The target is N-acylneuraminate-9-phosphatase from Actinomycetes.

Its sequence is: MRDRARALLIDLDGVLRRFDPAPMIAVEVRYGLKPAALLETAMSWDIYRPAMAGEITDEEWMRLVADRLPLEPAEAAAAVAEWQPARLGEVDPDALEFVRGVRAAGRPVGLATNATDRLRADLDALGLTAEVDVVLSSWEMKVHKPAPEYFEQACQAIGVPPGQVLFVDDDDRVIRGARSAGLSGYRWAGTEHVPYLRKALDIDS

Our minibinder starts as: FDFEEALEKLMEEAEEDEEISYDGFLDAAVEYFYKFIEEDYGGDIDEEKYDELYNKKMDQAYNIYEEYN

Backbone model:
């Protein structure tokens, strides 16, 4: 049976960061793009994977997105440029409260995210840089979730063995990957289950 | 797969031989949820139903843990 969890690894997007879809939809409408064209293009595996694995920069990734839009080059560049502010997102205050509570109880927190080299600037703009103890960026590590190597390096960085780490993410495939690497994994479902996570971290009632 | 029965059996064995931390219990509950989904749905389940079942089973697991502690 597992030892008690002594550290938290927590995801950014879908947990600590949320995205209002309205600004991106407005760009798609303005440029005559079909719904979700920007995200679907960006998430094409052949360009998404290299961006998350640190093989290309965020700037290069966005140029590849523009190249693939069904727009003239200048319009494509403009659409992608107009989309960029929306990519910052917003902090989820409930998830942040959870993280703050965990740290206040003396448990280290690592931010475990698939991201590009844009990440650190975004964390600064969101005021999240000081809210975690270590940032585990896939881009910087050159390996992305759910690869076992990602979790091995993340546990080494936070200084806690996998068997004592609770991993929280909203993506089930990533949870399964973490569990295969020896972490306990719990799918984030909002604040309803925060008491369960606190109890798993052996934090007061 | 009988999720509730498996967790109840886990807690009964823990009372006899060893204490189980909530982290250890939660880890087992997640594993048993995956077995339940695989056996009852075979991996062909829509995301909304999956999320509904996850929340329901984890609430059930919490209640089982509290019953024994």
């Amino acid at each position: 049976m597992r030892d008690r969890a002594r550290a938290l690894l927590i995801d950014l997007d879908g947990v600590l960061r949320r995205f209002d879809p309205a600004p991106m939809i407005a760009v798609e409408v303005r440029y005559g793009l079909k719904p979700a064209a920007l995200l679907e293009t960006a998430m094409s595996w052949d360009i998404y994977r290299p961006a998350m694995a640190g093989e290309i920069t965020d700037e290069e990734w966005m140029r590849l997105v523009a190249d693939r839009l069904p727009l003239e080059p200048a319009e494509a560049a403009a659409a992608v440029a107009e989309w960029q502010p929306a990519r910052l997102g917003e902090v989820d205050p409930d998830a942040l409260e959870f993280v703050r509570g965990v740290r206040a109880a003396g448990r280290p927190v690592g931010l475990a995210t698939n991201a590009t080299d844009r990440l650190r600037a975004d964390l600064d703009a969101l005021g999240l840089t000081a809210e975690v103890d270590v940032v585990l960026s896939s881009w910087e590590m050159k390996v992305h979730k759910p690869a076992p190597e990602y979790f091995e390096q993340a546990c080494q960085a936070i200084g806690v063995p996998p068997g004592q780490v609770l991993f929280v993410d909203d993506d089930d495939r990533v949870i399964r990957g973490a569990r295969s690497a020896g972490l306990s994994g719990y799918r984030w479902a909002g604040t309803e289950h925060v008491p369960y996570l606190r109890k798993a971290l052996d934090i007061d009632s | 797969f009988d999720f509730e029965e498996a967790l109840e059996k886990l807690m009964e064995e823990a009372e006899e031989d060893e204490e189980i931390s909530y982290d250890g219990f939660l880890d087992a509950a997640v594993e048993y949820f995956y077995k339940f989904i695989e056996e009852d749905y075979g991996g062909d389940i829509d995301e909304e139903k999956y999320d509904e079942l996850y929340n329901k089973k984890m609430d059930q697991a919490y209640n089982i843990y509290e019953e024994y502690n």

Every structure and binding effect described here is computed, not measured.

We begin with L26Y, in the binder's second helix, and the result is a predicted loss. The model cannot place either version reliably on the target, so there are no contacts to explain it. The starting design remains the parent sequence, the best so far, on which the next change is made.

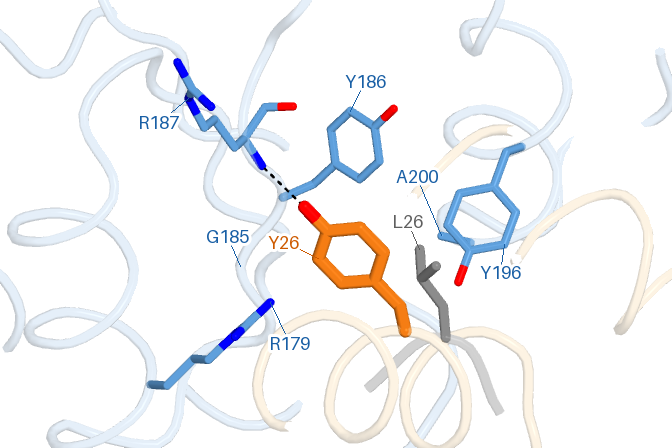
L26Y near R179, Y186 and Y196, with the old side chain in gray, the new one in orange and these target residues in blue. Dashes in these pictures mark polar contacts in a single prediction; the text counts only contacts that most of the models share.

Round two is D59F+Y62N, in the third helix. The modelled interface improves, and we carry both changes forward. The binder now has a credible pose, with N62 resting against the target's Y196 and F59 just grazing that ring. Since the changes come together, neither can take the credit alone.

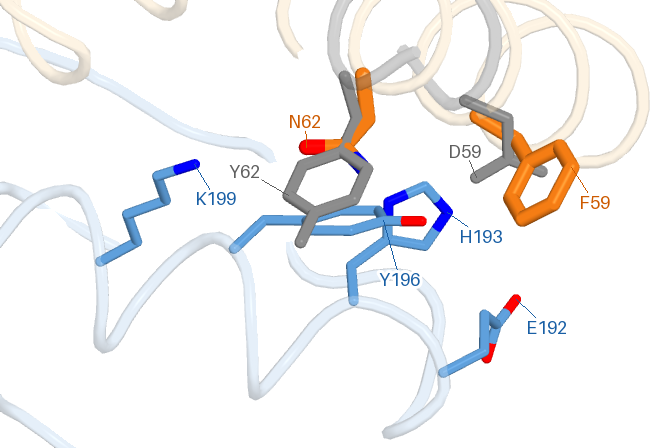
D59F+Y62N beside target residues E192, H193, Y196 and K199.

At one of those positions we now try F59K, and predicted affinity increases. Lysine skims the target's Y196 just as phenylalanine does. Elsewhere, binder D23 gains a hydrogen bond to the backbone of target A5, while binder E18 leaves target M1. A charged side chain may simply suit this marginal position better than a greasy ring. K59 joins the parent sequence.

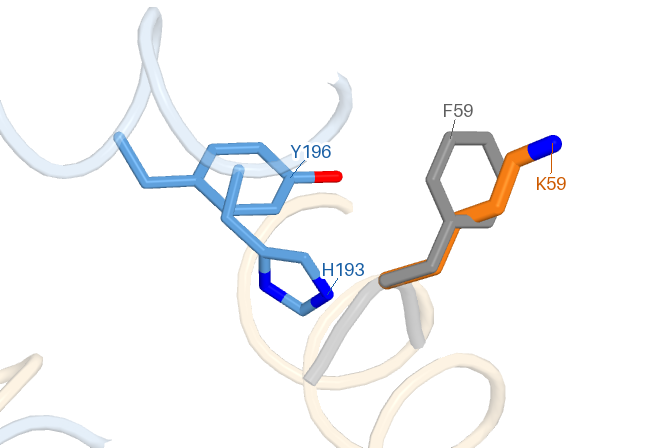
F59K with the target's H193 and Y196.

Round four, Y65I, brings a large predicted loss. Y65, near the end of the third helix, only brushes the target's K199, yet with isoleucine the binder has no reliable placement. So light a contact does not explain so large an effect. We keep tyrosine.

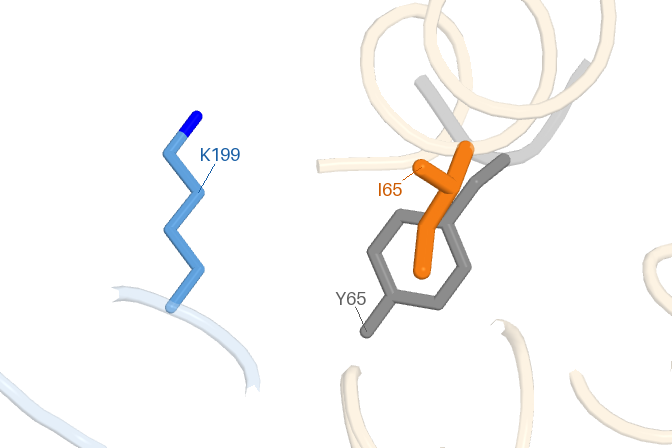
Y65I next to target residue K199.

Back in the second helix, L26F makes the design much less likely to bind, by the model. Leucine lies against target Y186, and phenylalanine reaches Y196 as well. Around it, contacts rearrange: binder D23 trades its bond to target A5 for bonds to R2 and S184, binder D27 touches S184 but loses its salt bridge to R2, and binder V30 comes off Y186. With tyrosine also unfavorable here, an aromatic ring may be too bulky for the neighbors to seat properly. Leucine stays.

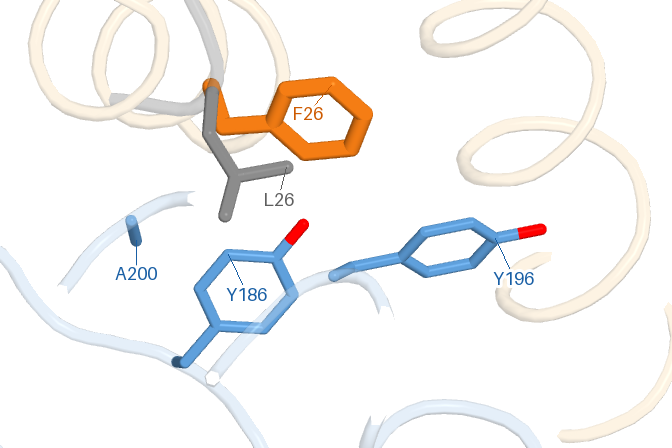
L26F among target residues Y186, Y196 and A200.

In round six we make Y54S+M58W in the third helix, and the modelled interface deteriorates sharply. In the parent sequence, Y54 nestles against the target's Y186, R187, A189 and H193 and hydrogen bonds to the R187 backbone, while M58 also meets Y186 and H193. The variant has no dependable pose and is dropped. Serine may leave a hole, tryptophan may crowd the site, or both.

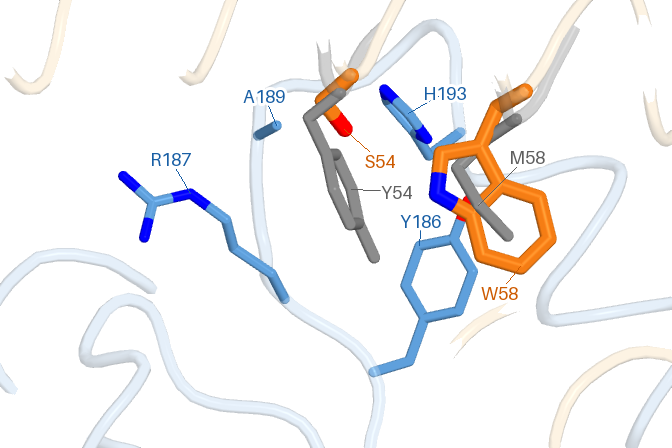
Y54S+M58W laid onto the parent sequence's pose, with target residues Y186, R187, A189 and H193.

Next comes E66W, and predicted affinity decreases. This glutamate, late in the third helix, forms a salt bridge with the target's K199, whereas tryptophan finds no lasting partner. Extra surface apparently cannot replace the charge pair, so E66 stays.

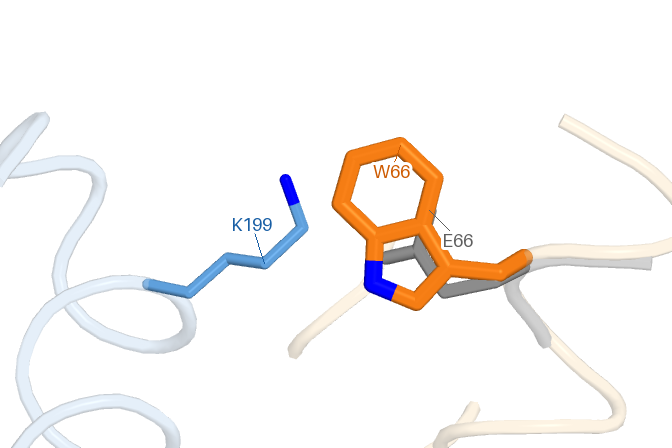
E66W and the target's K199.

Round eight is Y34K, in the second helix, and the predicted loss is large. The tyrosine hydrogen bonds to target D172 and lies against D172, I175 and R176. With lysine, the model cannot settle on a pose. Lysine could in principle pair with an aspartate, but it lacks the flat ring and would bring positive charge close to R176. We retain Y34.

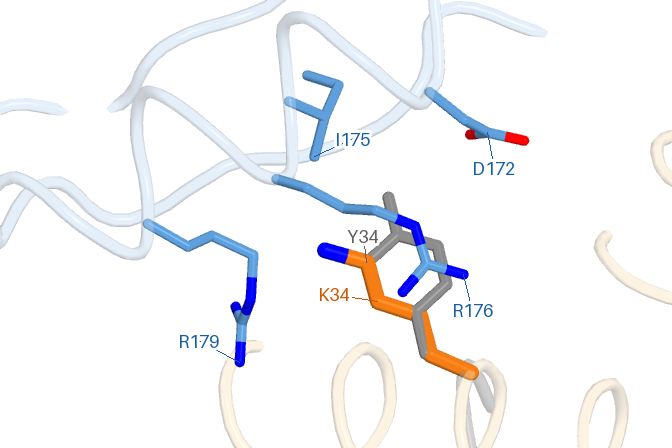
Y34K superimposed on the parent sequence's pose, near target residues D172, I175, R176 and R179.

One turn back along that helix, E31Q makes predicted affinity fall steeply. E31 forms a salt bridge with the target's R179, and the glutamine version has no trustworthy placement. The two side chains are nearly the same size, which points to the lost negative charge. The parent sequence stands.

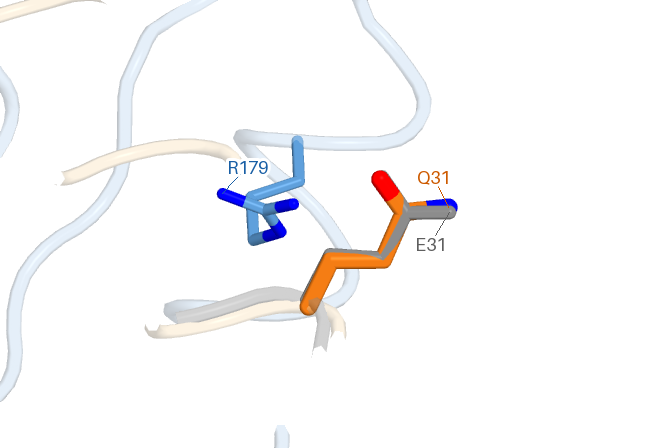
E31Q placed on the parent sequence's pose, beside target R179.

Round ten moves to the loop before the second helix with E19S+S21P, and the design becomes far less likely to bind, by the model. Binder position 19 loses its faint contact with target M1. Position 21, which as serine brushes target M1, R2 and R4, now brushes only R4. Such light contacts hardly explain the outcome. Proline might restrict the loop, but we cannot separate the changes, and neither is kept.

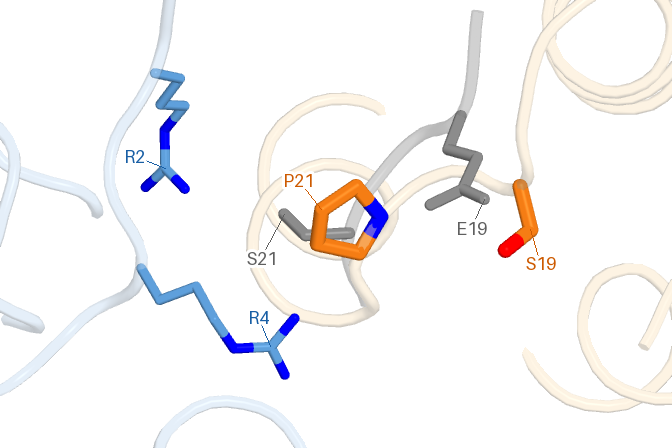
E19S+S21P near the target's R2 and R4.

In the same loop, E19G gives a predicted loss. Glycine still grazes target M1, but binder D23 shifts from target A5 to R2 and S184, and binder D27 gives up its salt bridge to R2. A looser loop may let the start of the helix slip. E19 remains.

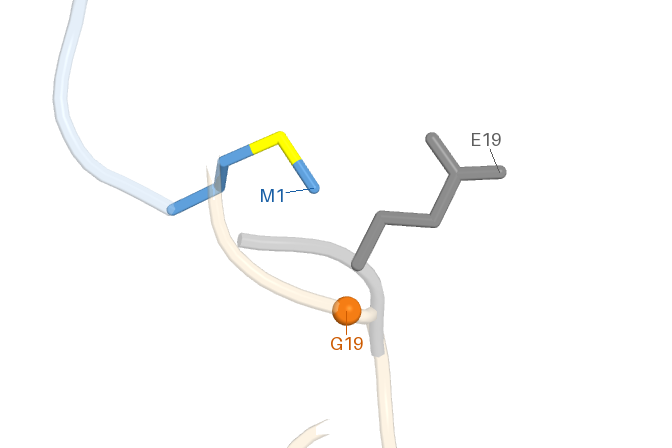
E19G alongside target residue M1.

With V30L, in round twelve, the modelled interface deteriorates badly. Valine sits in the second helix against the target's R179 and Y186, and leucine leaves the binder without a convincing pose. Both are hydrophobic, so the likely problem is shape, with too little room for a longer side chain. We stay with valine.

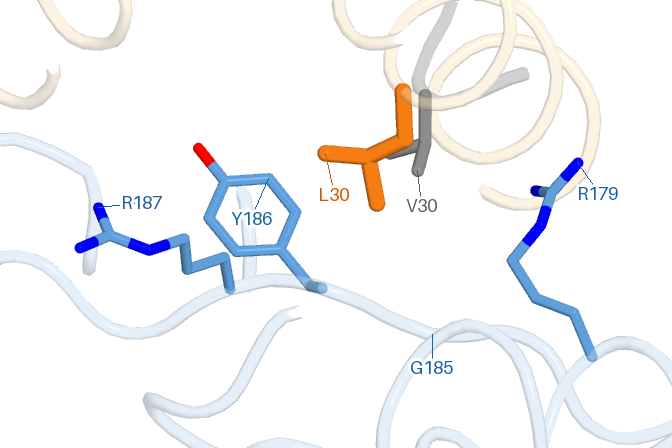
V30L facing target residues R179, G185, Y186 and R187.

Now we try E31D, and we get a predicted gain. Aspartate makes the same salt bridge to target R179 as glutamate, so the contacts alone do not explain the difference. Taken with E31Q, this suggests that the charge matters and that a shorter, less flexible side chain holds it better. D31 enters the parent sequence.

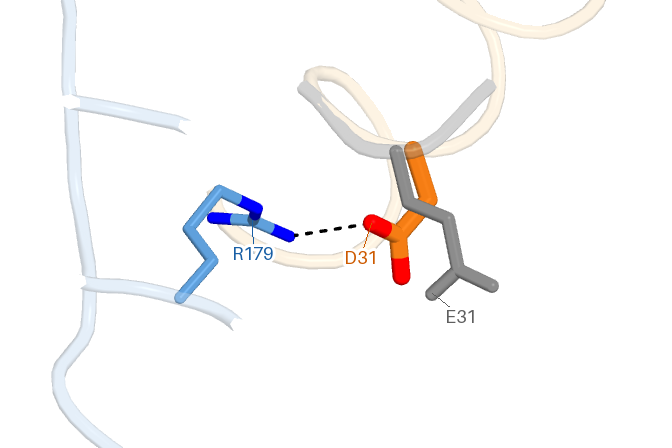
E31D opposite the target's R179.

Round fourteen is M58L, and predicted affinity decreases greatly. Methionine spans target Y186 and H193, while leucine reaches only Y186. Binder Y65 settles against target K199, but the binder's L26, D27 and V30 lose their packing against target Y196, R2 and Y186, respectively. Methionine's long, unbranched chain may be what lets both helices sit down together, and we keep it.

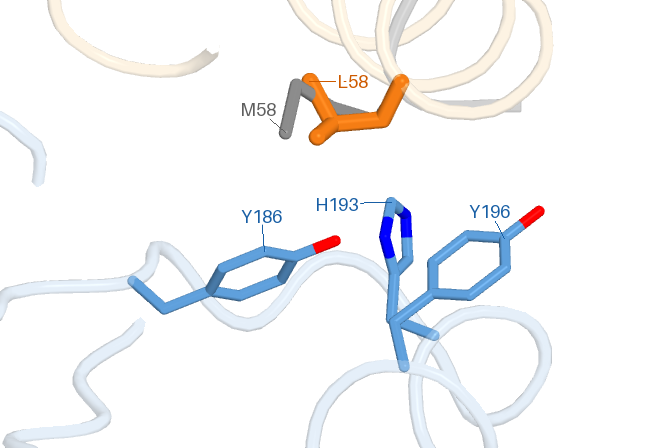
M58L with target residues Y186, H193 and Y196.

Near the start of the second helix, D23F makes the design more likely to bind, by the model. Aspartate touches target A5 and A200 and hydrogen bonds to the A5 backbone. Phenylalanine gives up that bond, keeps both alanine contacts, and extends to target R2, D3, R4, Q164, L166 and S184. Binder S21 also gains hydrogen bonds to the R2 and D3 backbone, and binder D27 gains one to S184. The ring seems to fill a pocket that aspartate leaves largely empty. We carry F23 forward.

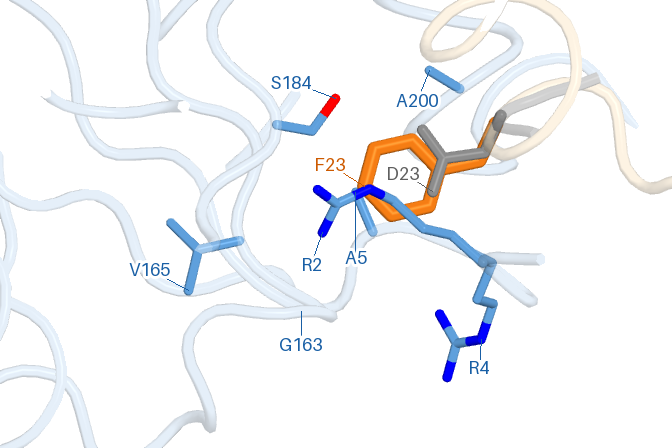
D23F amid target residues R2, R4, A5, S184 and A200.

Next door, Y22I produces a large predicted loss. Tyrosine lies across target Y196, K199 and A200, whereas isoleucine holds only K199. In the binder's third helix, N55 and N62 also lose their hydrogen bonds to target E192 and K199, suggesting that the ring steadies this whole side of the interface. Y22 stays.

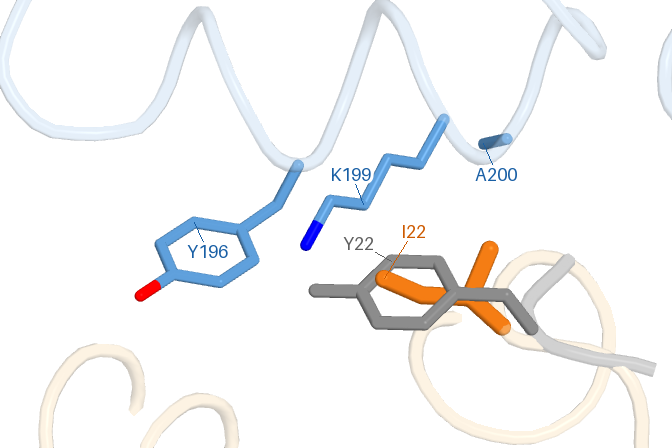
Y22I against the target's Y196, K199 and A200.

The best design overall is therefore the one from round fifteen, which differs from the start by D23F+E31D+D59K+Y62N. It shows a large predicted gain over the start, and its interface is modelled with confidence.

Its sequence is: FDFEEALEKLMEEAEEDEEISYFGFLDAAVDYFYKFIEEDYGGDIDEEKYDELYNKKMKQANNIYEEYN

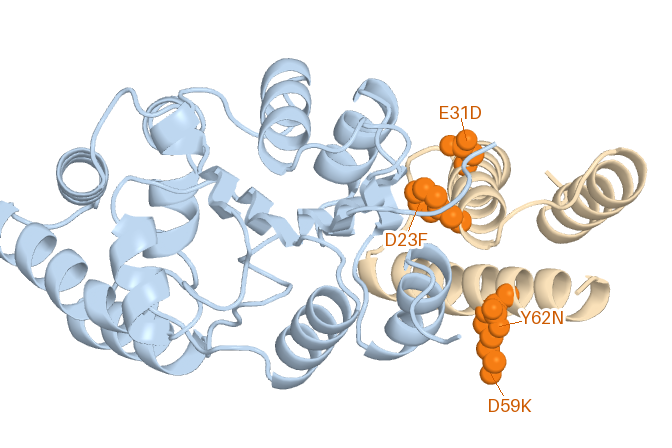
The whole final complex, with the target in pale blue, the binder in pale orange and the side chains that differ from the start as orange spheres.

So what does this target want from a binder? The predictions favor two helices with a closely fitted hydrophobic center, where binder L26, V30, Y54 and M58 gather around target Y186. They favor aromatic rings around that center: binder F23 in the pocket by target A5 and L166, binder Y22 across target Y196 and K199, and binder Y34 bonded to target D172.

They also favor acids facing the target's basic residues, with binder D27 paired to R2 and R179, a short aspartate at 31 to R179, and E66 to K199. In the third helix, lysine is preferred to phenylalanine at 59, and N62 meets target Y196 and K199, though it is never tested alone.

What the predictions discourage is removing those charge pairs, replacing the binder's tyrosines at 22, 34 or 65 with the nonaromatic residues tried, and disturbing the loop around 19 and 21. In the center, avoid an aromatic ring at 26 and leucine at 30 or 58, because there the model appears to reward the fit of a side chain more than its hydrophobicity.